# Side-chain changes in a minibinder for a Paenibacillus MaoC-like protein

The covered surface of this MaoC-like domain-containing protein from Paenibacillus combines largely nonpolar helices, neighboring loops and an exposed strand edge. A 93-residue minibinder lays helices and loops across it and pairs a strand with that edge. All structures and binding outcomes here are computed, not measured.

Target sequence: MEKKITMEAIRLFAAASGDAAAFHTDPEAAKAAGFKGPVAHGMYIMGIAHSMYLSQHSEQWIKSSRMRFMKPAWADTVARFDYDCANHEIQVTVIGENGETLANGSFSVGGKVDDL

Starting binder: QVKVTKEIRKEMKKVIKEIKEIVGVDVKEEDVIKVFNLLKHLPQRIVLALWKKQDELKKLGIILGAAPSPEVGPVVDIVVDPKTGKVTITVRR

Predicted complex (target, then binder):
């Protein structure tokens, strides 16, 4: 599943979370900090990973989850969220446009797991 | 637009107060609701629990560009109590 990480969404997340650090919201500040461009909040990436899964599995609920963050998710890029479902355990890998792993994790769900 | 119950609004107001105490920023409820819409399939209690841990994530370099290597990037754990529905979030290396 794919999601474009837009600058507009990052700014909304910054406003709502109180984390408006300049490298999230200002391209010049991000470059001065040594980044390629503005960076999405890790909590936004984690939120997308779970929200997109549940959009396809509306009868399920999160019991537990773990995610490790490895590399930045850049503003105005497309991230791919690969899910590998085995019964009630979901592996998720977040992949950037260049094929790099940005984050990975696993979560346990309750409810009905689709098989057919 | 997502629907926000009285119970969630009460919890949202509490989280907004905590953010002001920790980082000194006045967050508006309208902006939080916009994020509920961005993450509309995620339970709002989980979204609010992530907010409560935002400062800890920032301290541990959850802002991924600062991490020196993949093995040192921060880990976030979420646990939902099956009896109460209470959401616990842990942030660590």

Each variant alters the parent sequence, meaning the best binder so far, and is compared with it. Changes carry forward only where stated.

## Alanine in place of Val23, histidine in place of Leu39

Val23, in the binder's first helix, grazes target Gly18; loop residue Leu39 rests against target Tyr44, Gly47 and Ile48. The variant is a predicted loss. Ala23 has no steady partner, while His39 keeps leucine's neighbors but may be too polar for them.

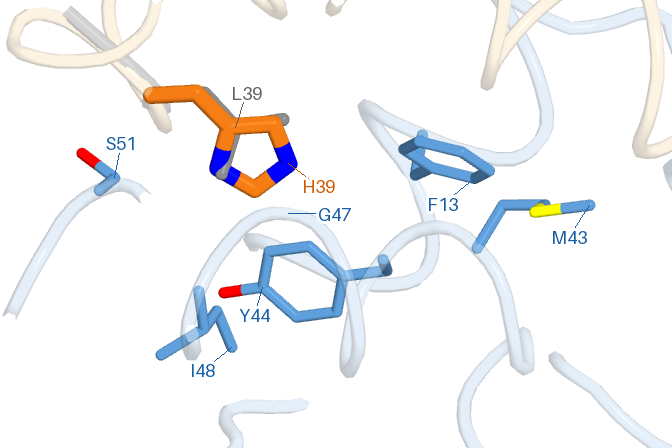
Histidine (orange) in place of Leu39 (gray), with target Tyr44, Gly47 and Ile48 (blue). The close-ups each come from a single predicted structure, whose polar contacts are dashed; the description keeps to bonds found in a majority of the models.

## Threonine in place of Leu39, alanine in place of Asp77

Leu39 covers that same patch, and Asp77, on the binder's first strand, forms a salt bridge with target Arg66. This pair is predicted to impair binding greatly. No reliable pose emerges, so lost packing and charge pairing are only possible explanations.

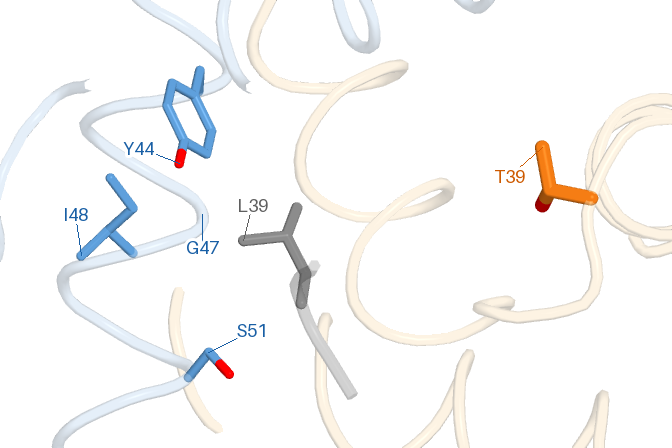
Threonine in place of Leu39, overlaid on the parent pose near target Tyr44, Gly47 and Ile48.

## Proline in place of Gly65

Gly65, in a binder loop, brushes target Phe35. The predicted loss is large. Pro65 packs against Phe35, but distant contacts with target Phe13, Ala15 and Gly18 disappear, suggesting that the rigid ring disturbs how the binder sits.

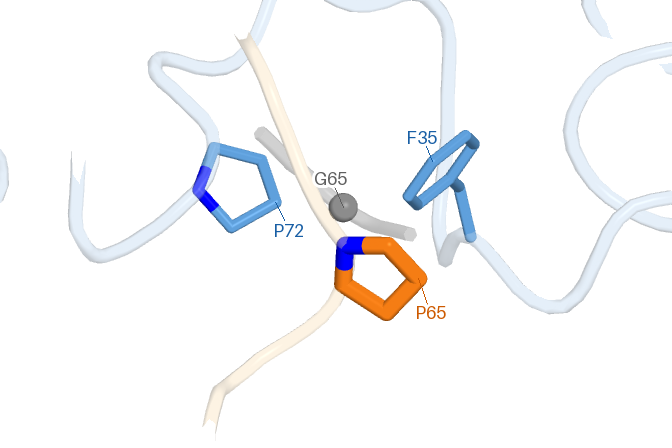
Proline in place of Gly65, beside target Phe35 and Pro72.

## Threonine in place of Ile62

Binder loop residue Ile62 lightly touches target Gly42 and Phe69. Predicted binding is essentially unchanged. Thr62 only skims target Phe23, consistent with a peripheral position.

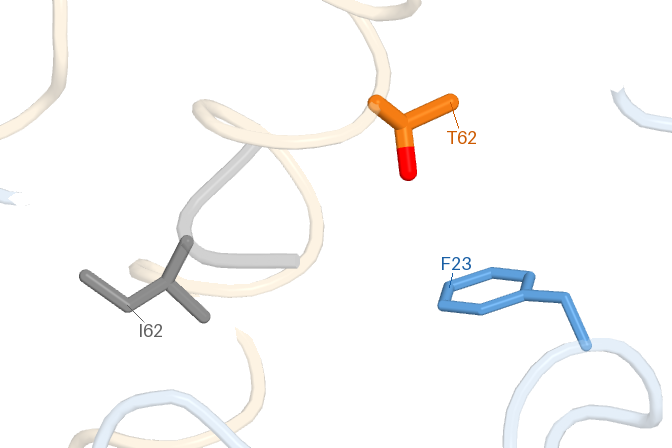
Threonine in place of Ile62 near target Phe23, with the parent overlaid on the new pose.

## Phenylalanine in place of Leu39, tryptophan in place of Val76

Leu39 meets the patch around target Tyr44; strand residue Val76 contacts target Met46 and Phe69 and pairs with the Met67 backbone. The variant is far inferior by the score. Phe39 adds target Phe13 and Trp76 adds target Met43, yet a salt bridge to target Asp19 breaks. One or both rings may be too bulky.

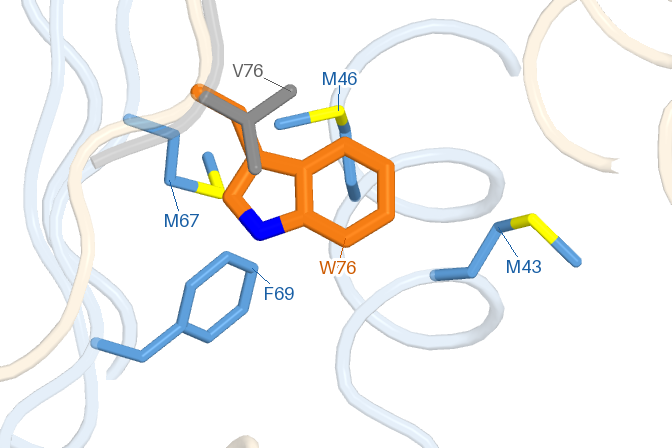
Tryptophan in place of Val76, among target Met43, Met46, Met67 and Phe69.

## Alanine in place of Asp55

Asp55, in the binder's third helix, has no steady target contact. The change is predicted to improve binding and enters the parent sequence. Ala55 merely grazes target Ser17, but binder Val23, Lys53 and Gln54 gain packing, although a hydrogen bond and the salt bridge to target Asp19 lapse. Removing a negative charge near the interface, or stabilizing the helix, may explain the gain.

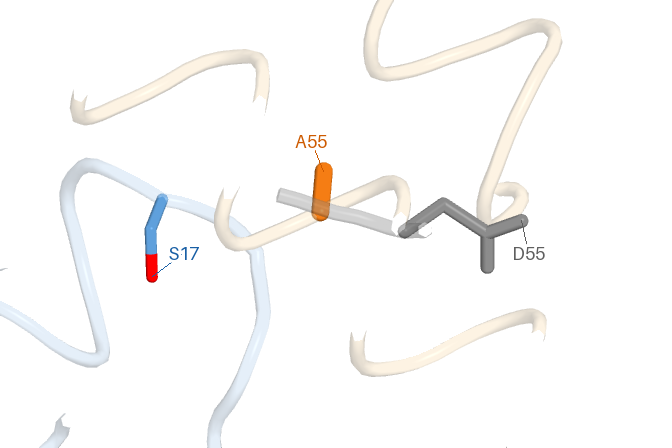
Alanine in place of Asp55, near target Ser17.

## Glutamate in place of Asp77

Binder Asp77 pairs its charge with target Arg66. The longer acid scores about the same. Glu77 keeps the packing without the salt bridge, suggesting that the bridge contributes little.

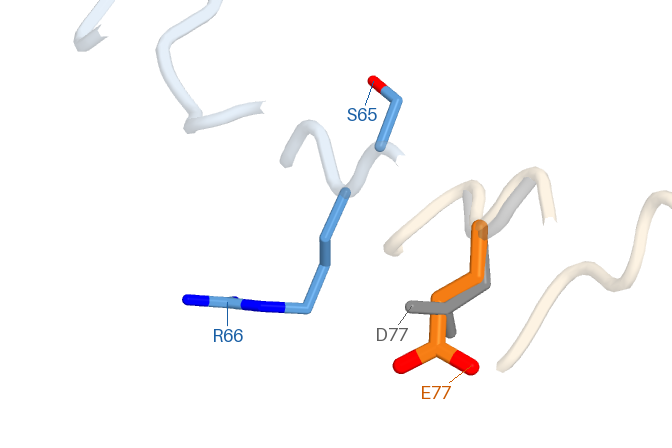
Glutamate in place of Asp77, beside target Ser65 and Arg66.

## Proline in place of Ile19, glutamate in place of Leu64

Ile19, in the first helix, touches target Ser17; loop residue Leu64 lies against target Gly42 and Phe69. A predicted loss follows. Pro19 loses its contact, and Glu64 hydrogen-bonds to the Gly42 backbone but leaves Phe69. Helix distortion or a charge in nonpolar surroundings could be responsible.

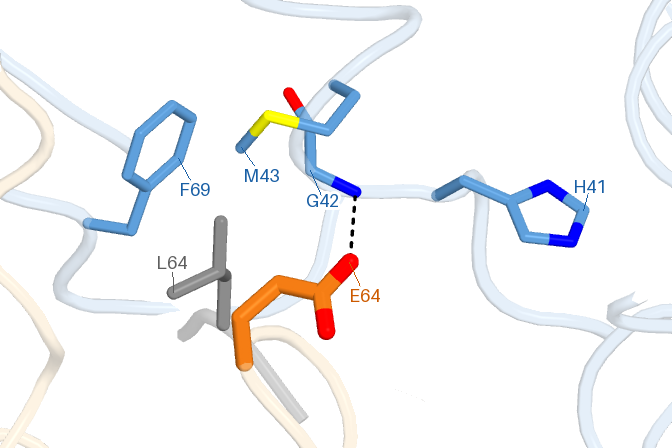
Glutamate in place of Leu64, near target Gly42 and Phe69.

## Methionine in place of Leu57, threonine in place of Ile63

Leu57, in the third helix, contacts target Met43; loop residue Ile63 meets target Phe23 and Phe35. The prediction hardly moves. Met57 retains Met43 and Thr63 retains Phe23, which apparently suffices.

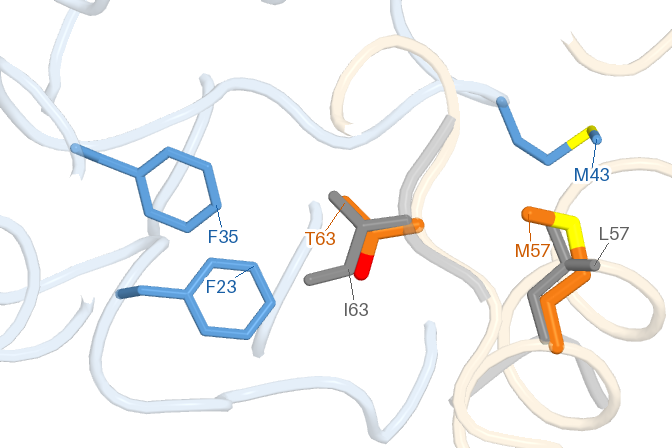
Methionine in place of Leu57 and threonine in place of Ile63, with target Phe23, Phe35 and Met43.

## Alanine in place of Gly73, leucine in place of Ile78

The backbone of loop residue Gly73 hydrogen-bonds to target Arg68; strand residue Ile78 touches target Met46 and Ser65. The variant is superior by the score, and both changes carry forward. Ala73 adds packing against target Arg68 and Met70, the latter relinquished by binder Pro70. Leu78 keeps Met46 and the backbone bond to Ser65. Either the added methyl or leucine's shape may improve the fit.

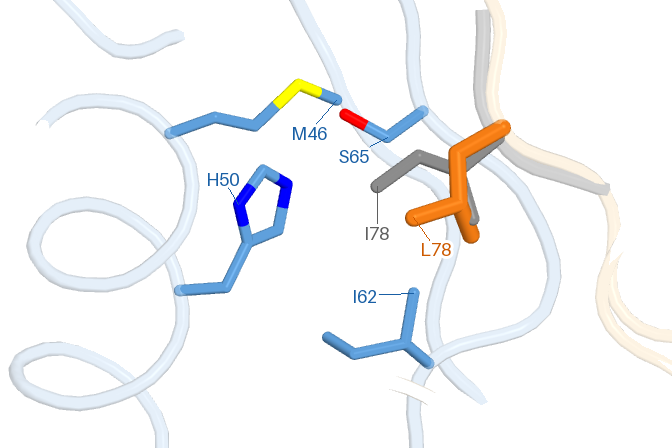
Leucine in place of Ile78, near target Met46 and Ser65.

## Methionine in place of Lys34, asparagine in place of Leu42

Lys34, in the second helix, leans on target Leu12; loop residue Leu42 covers target Gly47, His50 and Ser51. The pair is predicted to impair binding. Met34 keeps Leu12, Asn42 turns leucine's contacts into hydrogen bonds, and binder Leu78 loses target Met46. The new bonds may not repay the cost of stripping water from an amide.

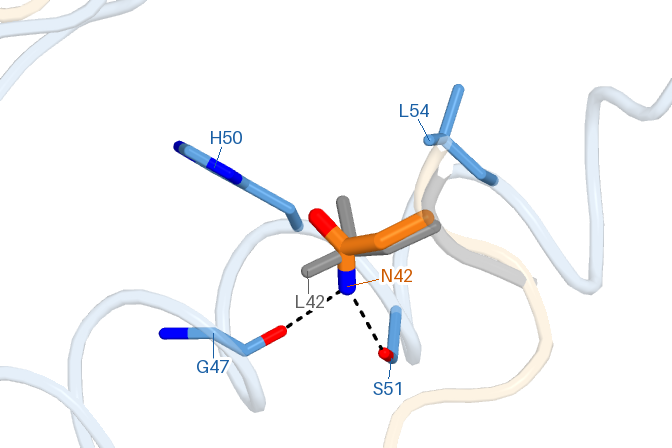
Asparagine in place of Leu42, facing target Gly47, His50 and Ser51.

## Histidine in place of Gln54, glutamate in place of Arg92

Gln54, in the third helix, nestles among target Phe13, Ser17, His41 and Met43, hydrogen-bonding to target Asp19 and the Met43 backbone. Arg92, on the second strand, sits near the like charge of target Arg66. The result is a predicted loss. Although Glu92 forms a salt bridge with Arg66, His54 gives up Phe13, Ser17 and the backbone bond, perhaps because a ring cannot reproduce glutamine's geometry.

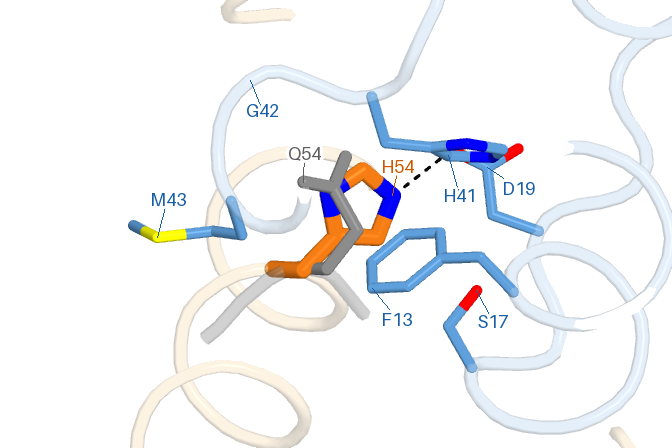
Histidine in place of Gln54, among target Asp19, His41 and Met43.

## Phenylalanine in place of Asp31, asparagine in place of Leu42

Asp31, in the second helix, touches target Ala15; Leu42 lies over target Gly47, His50 and Ser51. This variant is inferior by the score. Phe31 adds target Leu12 and Ala16, while Asn42 again forms hydrogen bonds and binder Leu78 again loses Met46. The repetition implicates asparagine without isolating it.

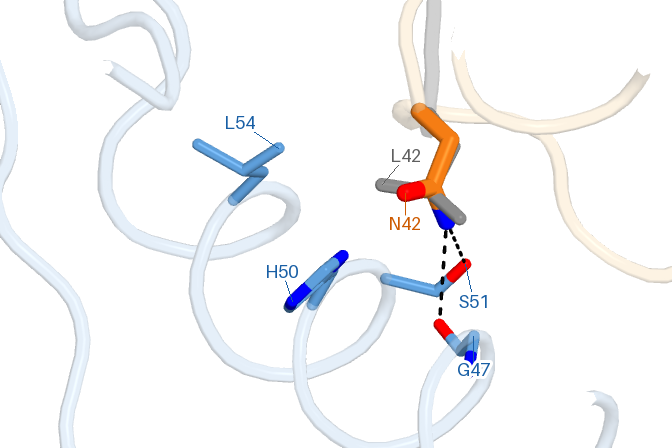
Asparagine in place of Leu42, with target Gly47, His50, Ser51 and Leu54.

## Leucine in place of Asp77, phenylalanine in place of Leu78

These strand neighbors contact target Arg66 and Met46, respectively. Predicted binding stays about level. Leu77 touches Arg66 without a salt bridge, and Phe78 extends to target His50 and Ile62, while binder Ile46 loses the latter. These effects may cancel.

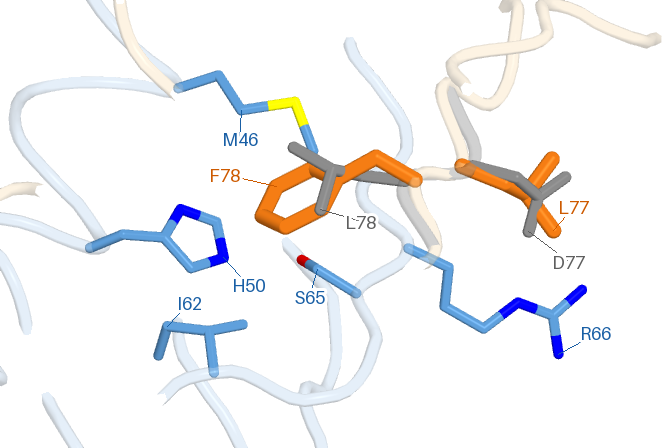
Leucine in place of Asp77 and phenylalanine in place of Leu78, with target Met46, His50, Ile62 and Arg66.

## Tryptophan in place of Val32, leucine in place of Trp51

Val32, in the second helix, scarcely reaches target Ala16. Trp51, in the third, hydrogen-bonds to that residue's backbone and covers it and target Ser17. The variant brings a predicted gain and becomes the parent sequence. Trp32 takes over the hydrogen bond, while Leu51 keeps the packing and adds target Phe13. The changes appear complementary, though neither is tested alone.

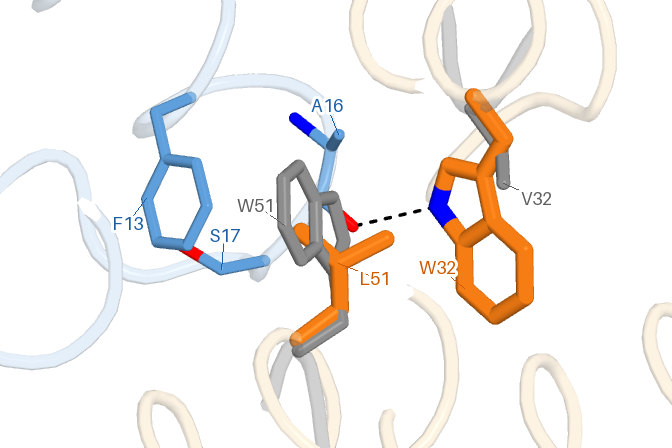
Tryptophan in place of Val32 and leucine in place of Trp51, around target Phe13, Ala16 and Ser17.

## Leucine in place of Val35, glutamine in place of Asp77

Val35, in the second helix, meets target Phe13 and Ala16; Asp77 bridges to target Arg66. The outcome is neutral by the score. Leu35 trades Ala16 for target Leu12, and Gln77 only brushes Arg66, again suggesting a dispensable salt bridge.

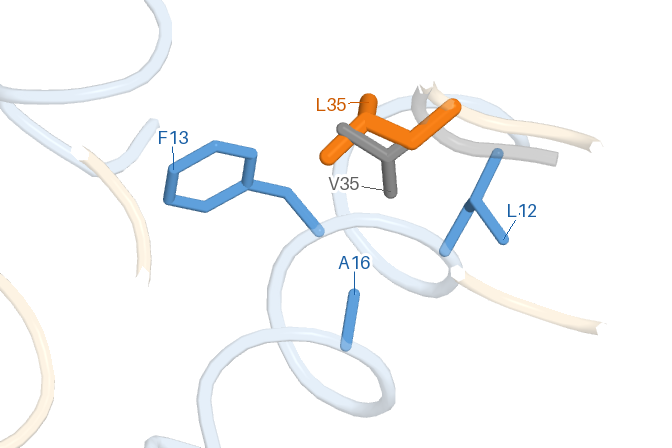
Leucine in place of Val35, beside target Leu12, Phe13 and Ala16.

## What the predictions favor

The best design, far superior to the start by the score, carries Trp32, Leu51, Ala55, Ala73 and Leu78.

Final binder: QVKVTKEIRKEMKKVIKEIKEIVGVDVKEEDWIKVFNLLKHLPQRIVLALLKKQAELKKLGIILGAAPSPEVAPVVDLVVDPKTGKVTITVRR

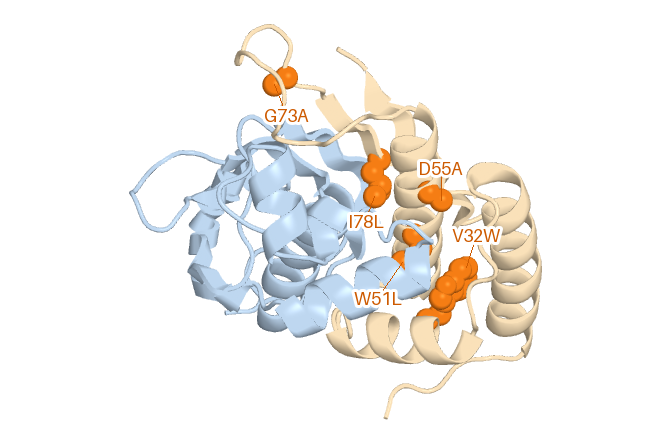
The final complex, with the target pale blue, the binder pale orange and changed side chains as orange spheres.

The predictions favor aliphatic side chains at binder positions 39, 42 and 51 against the target's helices, a tryptophan bonding to the backbone of target Ala16, and glutamine at 54 followed by alanine. Along the target's strand edge, they favor backbone pairing, with compact Val76 and the combination of Ala73 and Leu78. Binder positions 62 and 77 appear tolerant.

The choices to avoid, mostly inferred from paired changes, are polar residues at binder positions 39, 42 and 64, large rings at 39 and 76, histidine at 54, and proline at 19 or 65. Fit seems to matter more to this surface than extra hydrogen bonds or salt bridges.